# Side-chain edits at the interface of an antibody Fv and a Rathayibacter DUF7882 protein

The target was a DUF7882 domain-containing protein from Rathayibacter: MGALIFGAWRRRIEFDDRTLSHVRTAVGMRISRGVPFRLTWRTLHEAEYRSHAILVQPAALLEYRFDDSRLVVLNRLWLHELLRPGLGRDMVVTDEPRGIRRSDGTDPPASSQAP

The starting binder was an antibody Fv: VH: EVQLVESGGGLVQPGGSLRLSCAASGFTFSDYWMNWVRQAPGKGLEWVGEILLKSNGSTTHYAESVKGRFTISRDDSKNSLYLQMNSLKTEDTAVYYCARLPNYYSYFGDPDQDIEPWGQGTTVTVSS VL: DIVMTQTPLSLSVTPGQPASISCKSSQSFVPFRGITFINWVLQKPGQSPQRLIYEASNRDSGVPDRFSGSGSGTDFTLKISRVEAEDVGVYYCMQSLGEYTFGQGTKLEIK

Predicted starting complex, target first:
Amino acid sequence: MGALIFGAWRRRIEFDDRTLSHVRTAVGMRISRGVPFRLTWRTLHEAEYRSHAILVQPAALLEYRFDDSRLVVLNRLWLHELLRPGLGRDMVVTDEPRGIRRSDGTDPPASSQAP
Amino acid sequence: EVQLVESGGGLVQPGGSLRLSCAASGFTFSDYWMNWVRQAPGKGLEWVGEILLKSNGSTTHYAESVKGRFTISRDDSKNSLYLQMNSLKTEDTAVYYCARLPNYYSYFGDPDQDIEPWGQGTTVTVSS
Amino acid sequence: DIVMTQTPLSLSVTPGQPASISCKSSQSFVPFRGITFINWVLQKPGQSPQRLIYEASNRDSGVPDRFSGSGSGTDFTLKISRVEAEDVGVYYCMQSLGEYTFGQGTKLEIK
Repeated sequence: MGALIFGAWRRRIEFDDRTLSHVRTAVGMRISRGVPFRLTWRTLHEAEYRSHAILVQPAALLEYRFDDSRLVVLNRLWLHELLRPGLGRDMVVTDEPRGIRRSDGTDPPASSQAP
Repeated sequence: EVQLVESGGGLVQPGGSLRLSCAASGFTFSDYWMNWVRQAPGKGLEWVGEILLKSNGSTTHYAESVKGRFTISRDDSKNSLYLQMNSLKTEDTAVYYCARLPNYYSYFGDPDQDIEPWGQGTTVTVSS
Repeated sequence: DIVMTQTPLSLSVTPGQPASISCKSSQSFVPFRGITFINWVLQKPGQSPQRLIYEASNRDSGVPDRFSGSGSGTDFTLKISRVEAEDVGVYYCMQSLGEYTFGQGTKLEIK
């Protein structure tokens, strides 16, 4: 389990390494713009989702701690979902969206469905 | 006006090294992922690699044909993109372009309304 | 890798006549929130490439309306309703979903 370490109080926000790689990439793109945004994610607790949010300022103290070696090929659909323009200044961490259908009739590897 | 200008091409022997530069102007270079694309004589376009933002850790990705031999870097203070080419092969002979390629992860996530600029290219010839 | 295959590889057209270029992908593109990651690029003689069409069907700014893109799944088409002399060059389709890949190119010439 990797983590985003946030703020002067060093709040630990847990993500698996694959999710963390995409979050780091999307957050980095927002920070380069110099405007604040809200990062929202959910955790599953006893079959119920709980929503969490933090306000990320451009000067925010951010540290990314990966549990294992970085082995991530970026899913560009996931980056698009994280950076989607219809969310305004929100960045919502979703499950990984499904890729493309193979031309040989097999489905892509298992992943979450995009809404 | 948005411009990308490549330089550093030339003639080099197989096994040699060469460093290409790309000077950017007319846009906020530090906000964009940057790409190298090449075109062998009489052939089509081939993506070489990309470099992400400094805030992304300046992560790079490469086409399999160049992985381990080429290194992309950027210097945002100079609005410059670089391609270090080592262990050059005759198959690396091409015109090399720097470019902003379409992506939907730009600022605000808009479909890219800007022109996606390409440089004029710089020629690399790998020959005995 | 997603392979993009163009047909024809060369096309000779009388001015004022239509032209059509096909691009087939090795994998089916499932629309994602209405977005299809297919682009068309033109390289005019002696020039660097430039974007014509993004998201399969949207013309880039300043591109004449005689250019149109269409398609879904594995099959994509660029059409020029009335070819003009300035349209000569090599046309590439490109996928931007994965690590970028280009079709082989279609050279358009005027008869």

Numbering is sequential along each chain and follows no antibody scheme. Binder residues are marked VH or VL, and unmarked residues are the target's. All structures and outcomes were computational predictions, and none was measured experimentally.

The site was largely helical. VH covered Thr25 and Met29, while VL lay against Leu77, His80, Glu81 and the loop containing Ile100. Both chains met at Arg76. Each step was made on, and compared with, the best design so far, called the baseline.

## Step 1: VH Tyr107Asp and VL Arg33Ile

VH Tyr107, in CDR-H3, had no consistent target contact. VL Arg33, in CDR-L1, formed a salt bridge with Glu81 and lay against Pro115 and the like-charged Arg84. The pair was predicted to weaken binding greatly, and the variant could not be placed reliably. Losing the salt bridge may have contributed, although neither edit was tested alone.

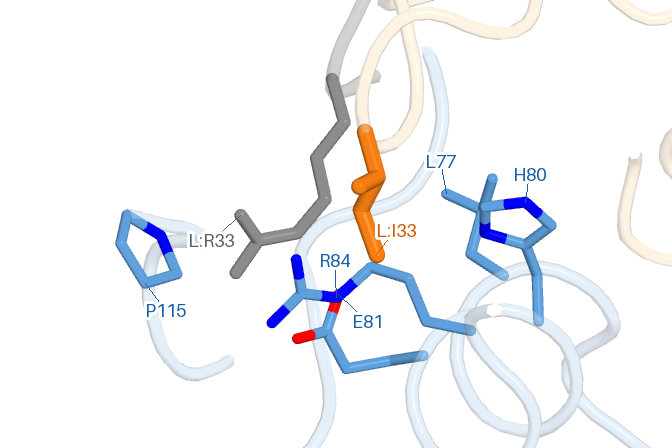
VL Arg33Ile overlaid on the baseline pose near Glu81 and Arg84, with the old side chain gray, the new one orange and target residues blue. Dashes in these pictures mark polar contacts in a single prediction; the text counts only contacts that most of the models share.

## Step 2: VL Phe32Tyr and VL Arg33Pro

VL Phe32 touched Leu77, Glu81 and Pro97, beside the salt bridge of VL Arg33. Replacing both was computed to be strongly unfavorable, and the pose became uncertain. Proline removes the charge and restricts the backbone, either of which could have disturbed CDR-L1.

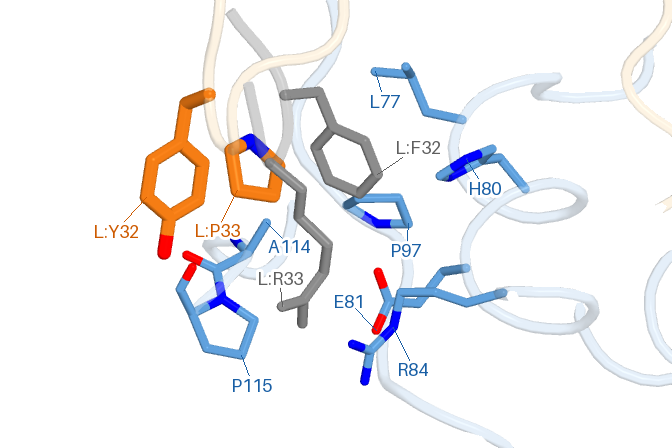
VL Phe32Tyr and VL Arg33Pro overlaid on the baseline pose near Leu77, Glu81 and Arg84.

## Step 3: VL Leu97Phe

In CDR-L3, VL Leu97 rested against Leu77 and Ile100. Phenylalanine there was predicted to impair binding. No dependable pose emerged, but the rigid ring may have fitted poorly where a branched aliphatic side chain had sat.

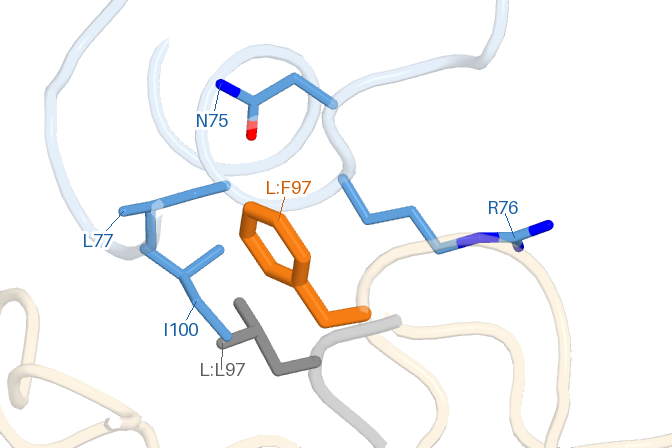
VL Leu97Phe with Arg76, Leu77 and Ile100.

## Step 4: VL Phe32Arg and VL Phe37Trp

Both of these CDR-L1 phenylalanines contacted Leu77. The double edit was predicted to weaken binding sharply and left the binding mode unresolved. Added charge and bulk may have suited the surroundings of this leucine poorly.

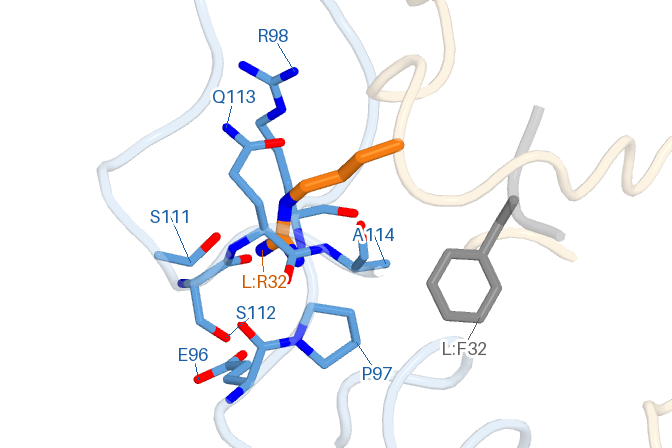
VL Phe32Arg overlaid on the baseline pose near Glu96, Pro97 and Arg98.

## Step 5: VH Ser55Asp and VL Arg33His

VH Ser55, in CDR-H2, hydrogen-bonded to the Gly28 backbone, while VL Arg33 paired with Glu81. The edits were computed to be unfavorable, so the starting design remained the baseline. The new contacts could not be assigned. Both polar interactions were plausibly compromised, since aspartate lacks serine's hydroxyl donor and histidine is short and mostly neutral.

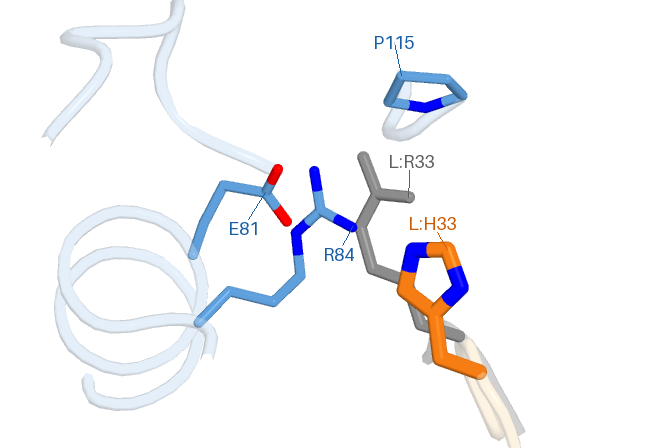
VL Arg33His overlaid on the baseline pose near Glu81, Arg84 and Pro115.

## Step 6: VH Phe108Asp and VH Gln113Asp

Within CDR-H3, VH Phe108 only grazed the target's Arg30, Arg33, Leu83 and Pro85, and VH Gln113 had no lasting partner. The two aspartates were predicted to strengthen binding and entered the baseline. Each formed a salt bridge with target Arg33, and VH Asp108 also touched Leu87. Charge complementarity was the likely benefit, though the step did not separate their contributions.

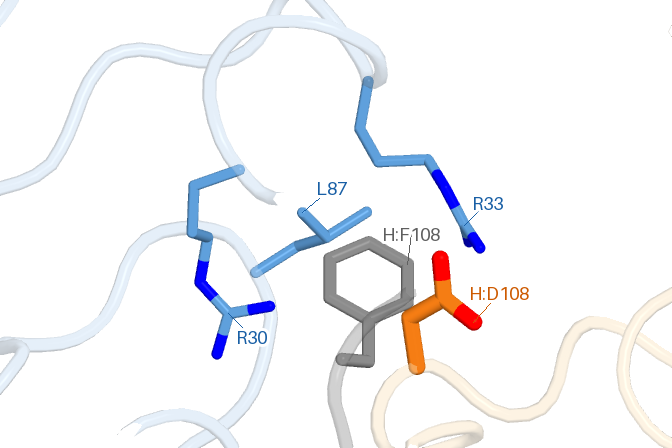
VH Phe108Asp with target Arg30, Arg33 and Leu87.

## Step 7: VH Asp113Glu and VL Phe37Trp

These edits enlarged VH Asp113, which paired with target Arg33, and VL Phe37, which contacted Leu77. Together they were predicted to impair binding and were dropped. VL Trp37 still reached Leu77, but VH Glu113 lost the salt bridge, while VH Asp110 gained one to the same arginine. Contacts of VH Asp108 with Leu87 and VL Phe32 with His80 also disappeared. Preserving charge and aromatic character apparently did not preserve the fit.

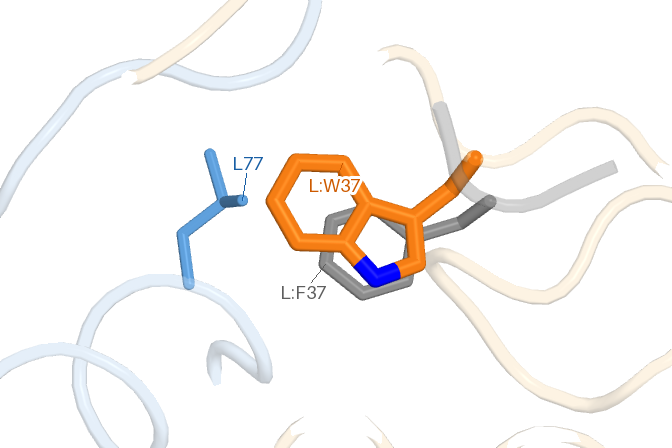
VL Phe37Trp beside Leu77.

## Step 8: VL Phe32Thr

In the baseline, VL Phe32 touched Leu77, His80, Glu81 and Pro97. Its replacement by threonine was computed to be favorable and was carried forward. Of those partners, threonine kept only Leu77. However, VL Arg33 gained packing against Glu81, VL Val30 against Gly99 and VH Trp33 against Leu74, while VH Asn56 lost its packing against Thr25. The smaller side chain may have let neighboring residues settle closer, which the bulky tyrosine and arginine tried earlier would not have encouraged.

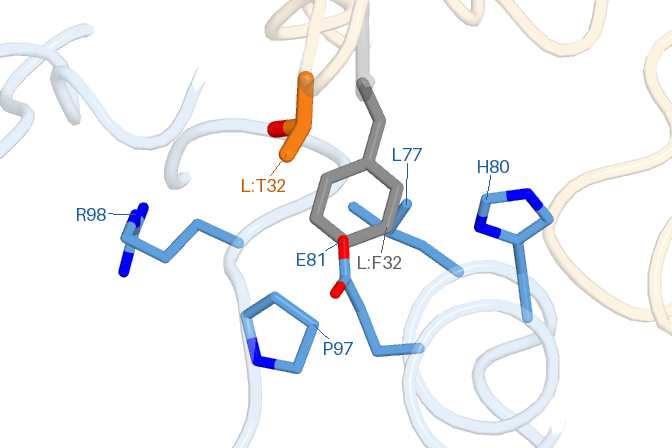
VL Phe32Thr with Leu77, His80, Glu81 and Pro97.

## Step 9: VL Leu97Gln

VL Leu97 now lay against Leu77, Gly99 and Ile100 and shared a backbone hydrogen bond with Arg76. Glutamine was predicted to weaken binding and was not kept. It nevertheless retained these contacts and added a hydrogen bond to the Gly99 backbone, and further packing appeared elsewhere. The contacts therefore did not explain the result, though burying a polar amide may have been costly. Together with step 3, this suggested that both leucine's shape and its hydrophobicity mattered.

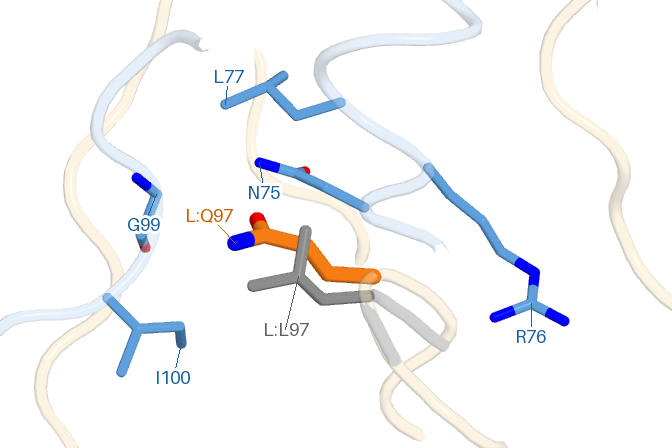
VL Leu97Gln with Arg76, Leu77, Gly99 and Ile100.

## Step 10: VH Tyr105Asp and VH Asp114Glu

In CDR-H3, VH Tyr105 leaned on Met29, whereas VH Asp114 made no persistent contact. This combination was computed to be highly unfavorable. VH Asp105 still touched Met29 and gained a salt bridge with target Arg33, while VH Glu114 remained unengaged. A carboxylate beside the nonpolar methionine may have cost more than the new bridge returned.

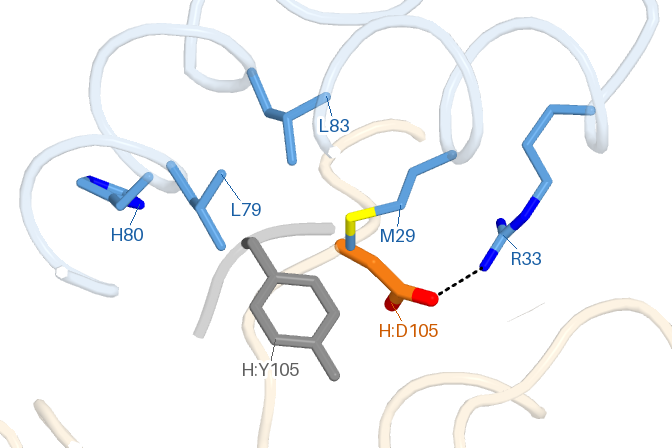
VH Tyr105Asp with target Met29, Arg33 and Leu79.

## Step 11: VH Asn56Met and VL Ser96Asp

VH Asn56, in CDR-H2, hydrogen-bonded to the Thr25 backbone and touched Gly28, and VL Ser96, in CDR-L3, brushed Arg76. The edits were predicted to impair binding severely, with no trustworthy placement of the Fv. Methionine cannot reproduce the amide's hydrogen bonding, and aspartate may have disturbed the network around Arg76, but the two effects could not be distinguished.

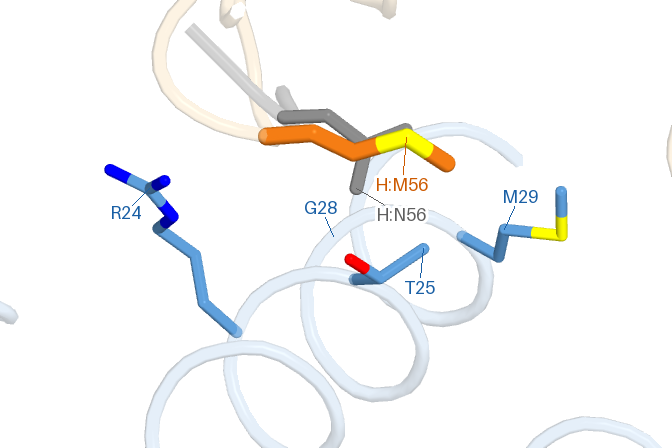
VH Asn56Met with Arg24, Thr25 and Gly28.

## Step 12: VH Tyr105Phe and VH Tyr107Arg

VH Tyr105 contacted Met29, and VH Tyr107 by now rested against Arg84 and Gly86. Editing both was predicted to weaken binding, leaving the step 8 baseline in place. VH Phe105 extended its packing to Leu79, His80 and Leu83, and VL Thr32 gained a hydrogen bond to the Arg98 backbone, but VH Arg107 held no stable contact. Repulsion from Arg84 and the loss of the ring's packing may have outweighed those gains.

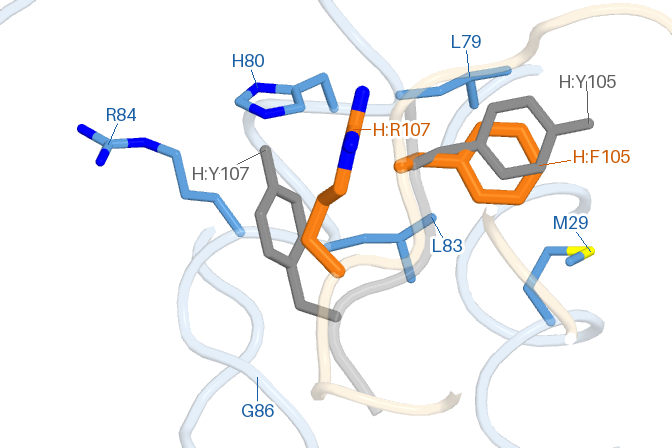
VH Tyr105Phe and VH Tyr107Arg with Met29, Leu83, Arg84 and Gly86.

## Step 13: VH Asp108Phe and VL Glu99Asn

At this stage VH Asp108 touched only Leu87, without its earlier salt bridge, and VL Glu99, in CDR-L3, contacted Val73. The pair was predicted to improve binding and became the baseline. The restored phenylalanine lay against target Met29, Arg30, Arg33, Leu83 and Leu87, while VL Asn99 stayed on Val73. VH Thr59 also gained a hydrogen bond to Arg24, and VH Tyr107 reached Leu83.

The ring plausibly suited this surface of nonpolar side chains and arginine stems, with VH Asp113 supplying the complementary charge. Neutralizing VL Glu99 may also have helped, and the step did not isolate either edit.

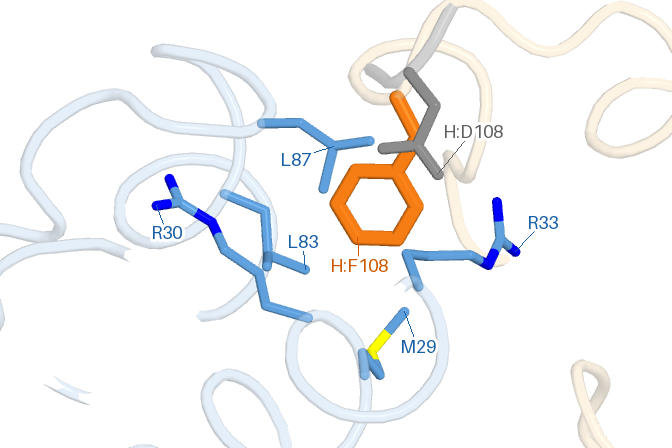
VH Asp108Phe with target Met29, Arg30, Arg33, Leu83 and Leu87.

## Step 14: VH Leu52Lys and VL Tyr100Leu

VH Leu52, in CDR-H2, made marginal contact with Thr25 and Leu74. VL Tyr100, in CDR-L3, lay against Arg76 and hydrogen-bonded to it. The edits were computed to be markedly unfavorable and were discarded. The pose was too uncertain to interpret, but leucine lacks tyrosine's ring and hydroxyl, and lysine may have brought an unpaired charge near Leu74.

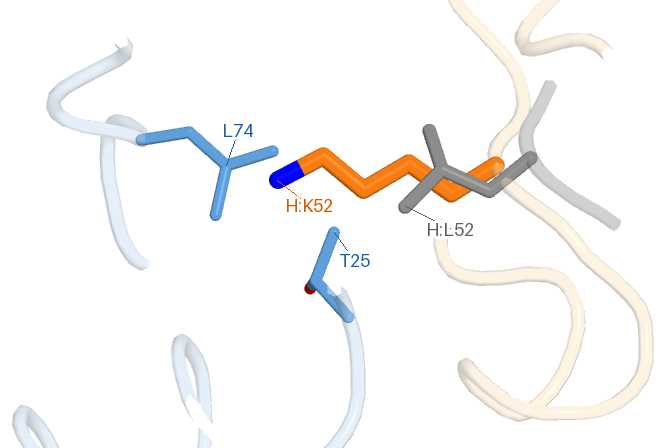
VH Leu52Lys overlaid on the baseline pose near Thr25 and Leu74.

## The resulting design

The best design overall came from step 13: VH: EVQLVESGGGLVQPGGSLRLSCAASGFTFSDYWMNWVRQAPGKGLEWVGEILLKSNGSTTHYAESVKGRFTISRDDSKNSLYLQMNSLKTEDTAVYYCARLPNYYSYFGDPDDDIEPWGQGTTVTVSS VL: DIVMTQTPLSLSVTPGQPASISCKSSQSFVPTRGITFINWVLQKPGQSPQRLIYEASNRDSGVPDRFSGSGSGTDFTLKISRVEAEDVGVYYCMQSLGNYTFGQGTKLEIK

It differed from the start by VH Gln113Asp, VL Phe32Thr and VL Glu99Asn. Together these edits were predicted to strengthen binding greatly, and the interface was modelled with confidence.

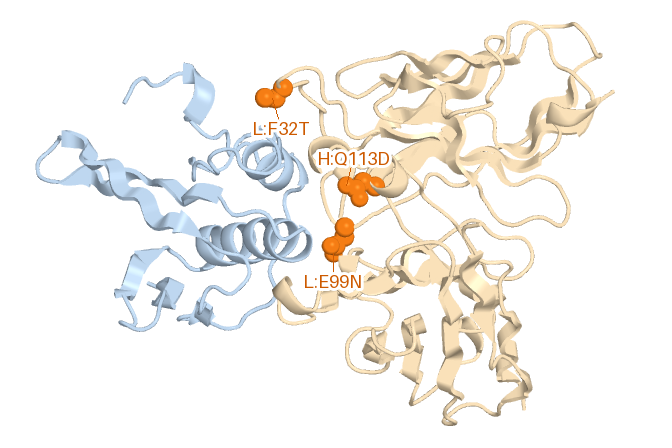
The final complex, with the target pale blue, the binder pale orange and side chains that differ from the start as orange spheres.

## What the predictions favored

The preferred interface gave the target's charged residues well-placed partners. VH Asp31 and VH Asp113 paired with target Arg33, and VL Arg33 with Glu81. Arg76 was held by VH Glu50, VL Tyr100 and the CDR-L3 backbone.

Around these polar contacts, the predictions favored aromatic side chains on the helical surface around Met29 and Leu83, supplied by VH Trp33, VH Tyr105, VH Tyr107 and VH Phe108. The small hydrogen-bonding residues VH Ser55 and VH Asn56 engaged the nearby target backbone. The clearest evidence, from single edits, concerned the residues facing Leu77, where compact threonine was preferred at VL position 32 and leucine at VL position 97.

The predictions argued against an aromatic or polar replacement for VL Leu97. Less certainly, because the edits came in pairs, they also disfavored replacing VL Arg33, VL Tyr100, VH Ser55 or VH Asn56, enlarging VL Phe37 or VH Asp113, and placing charge at VH positions 52, 105 or 107. An added hydrogen bond or salt bridge did not by itself ensure stronger predicted binding.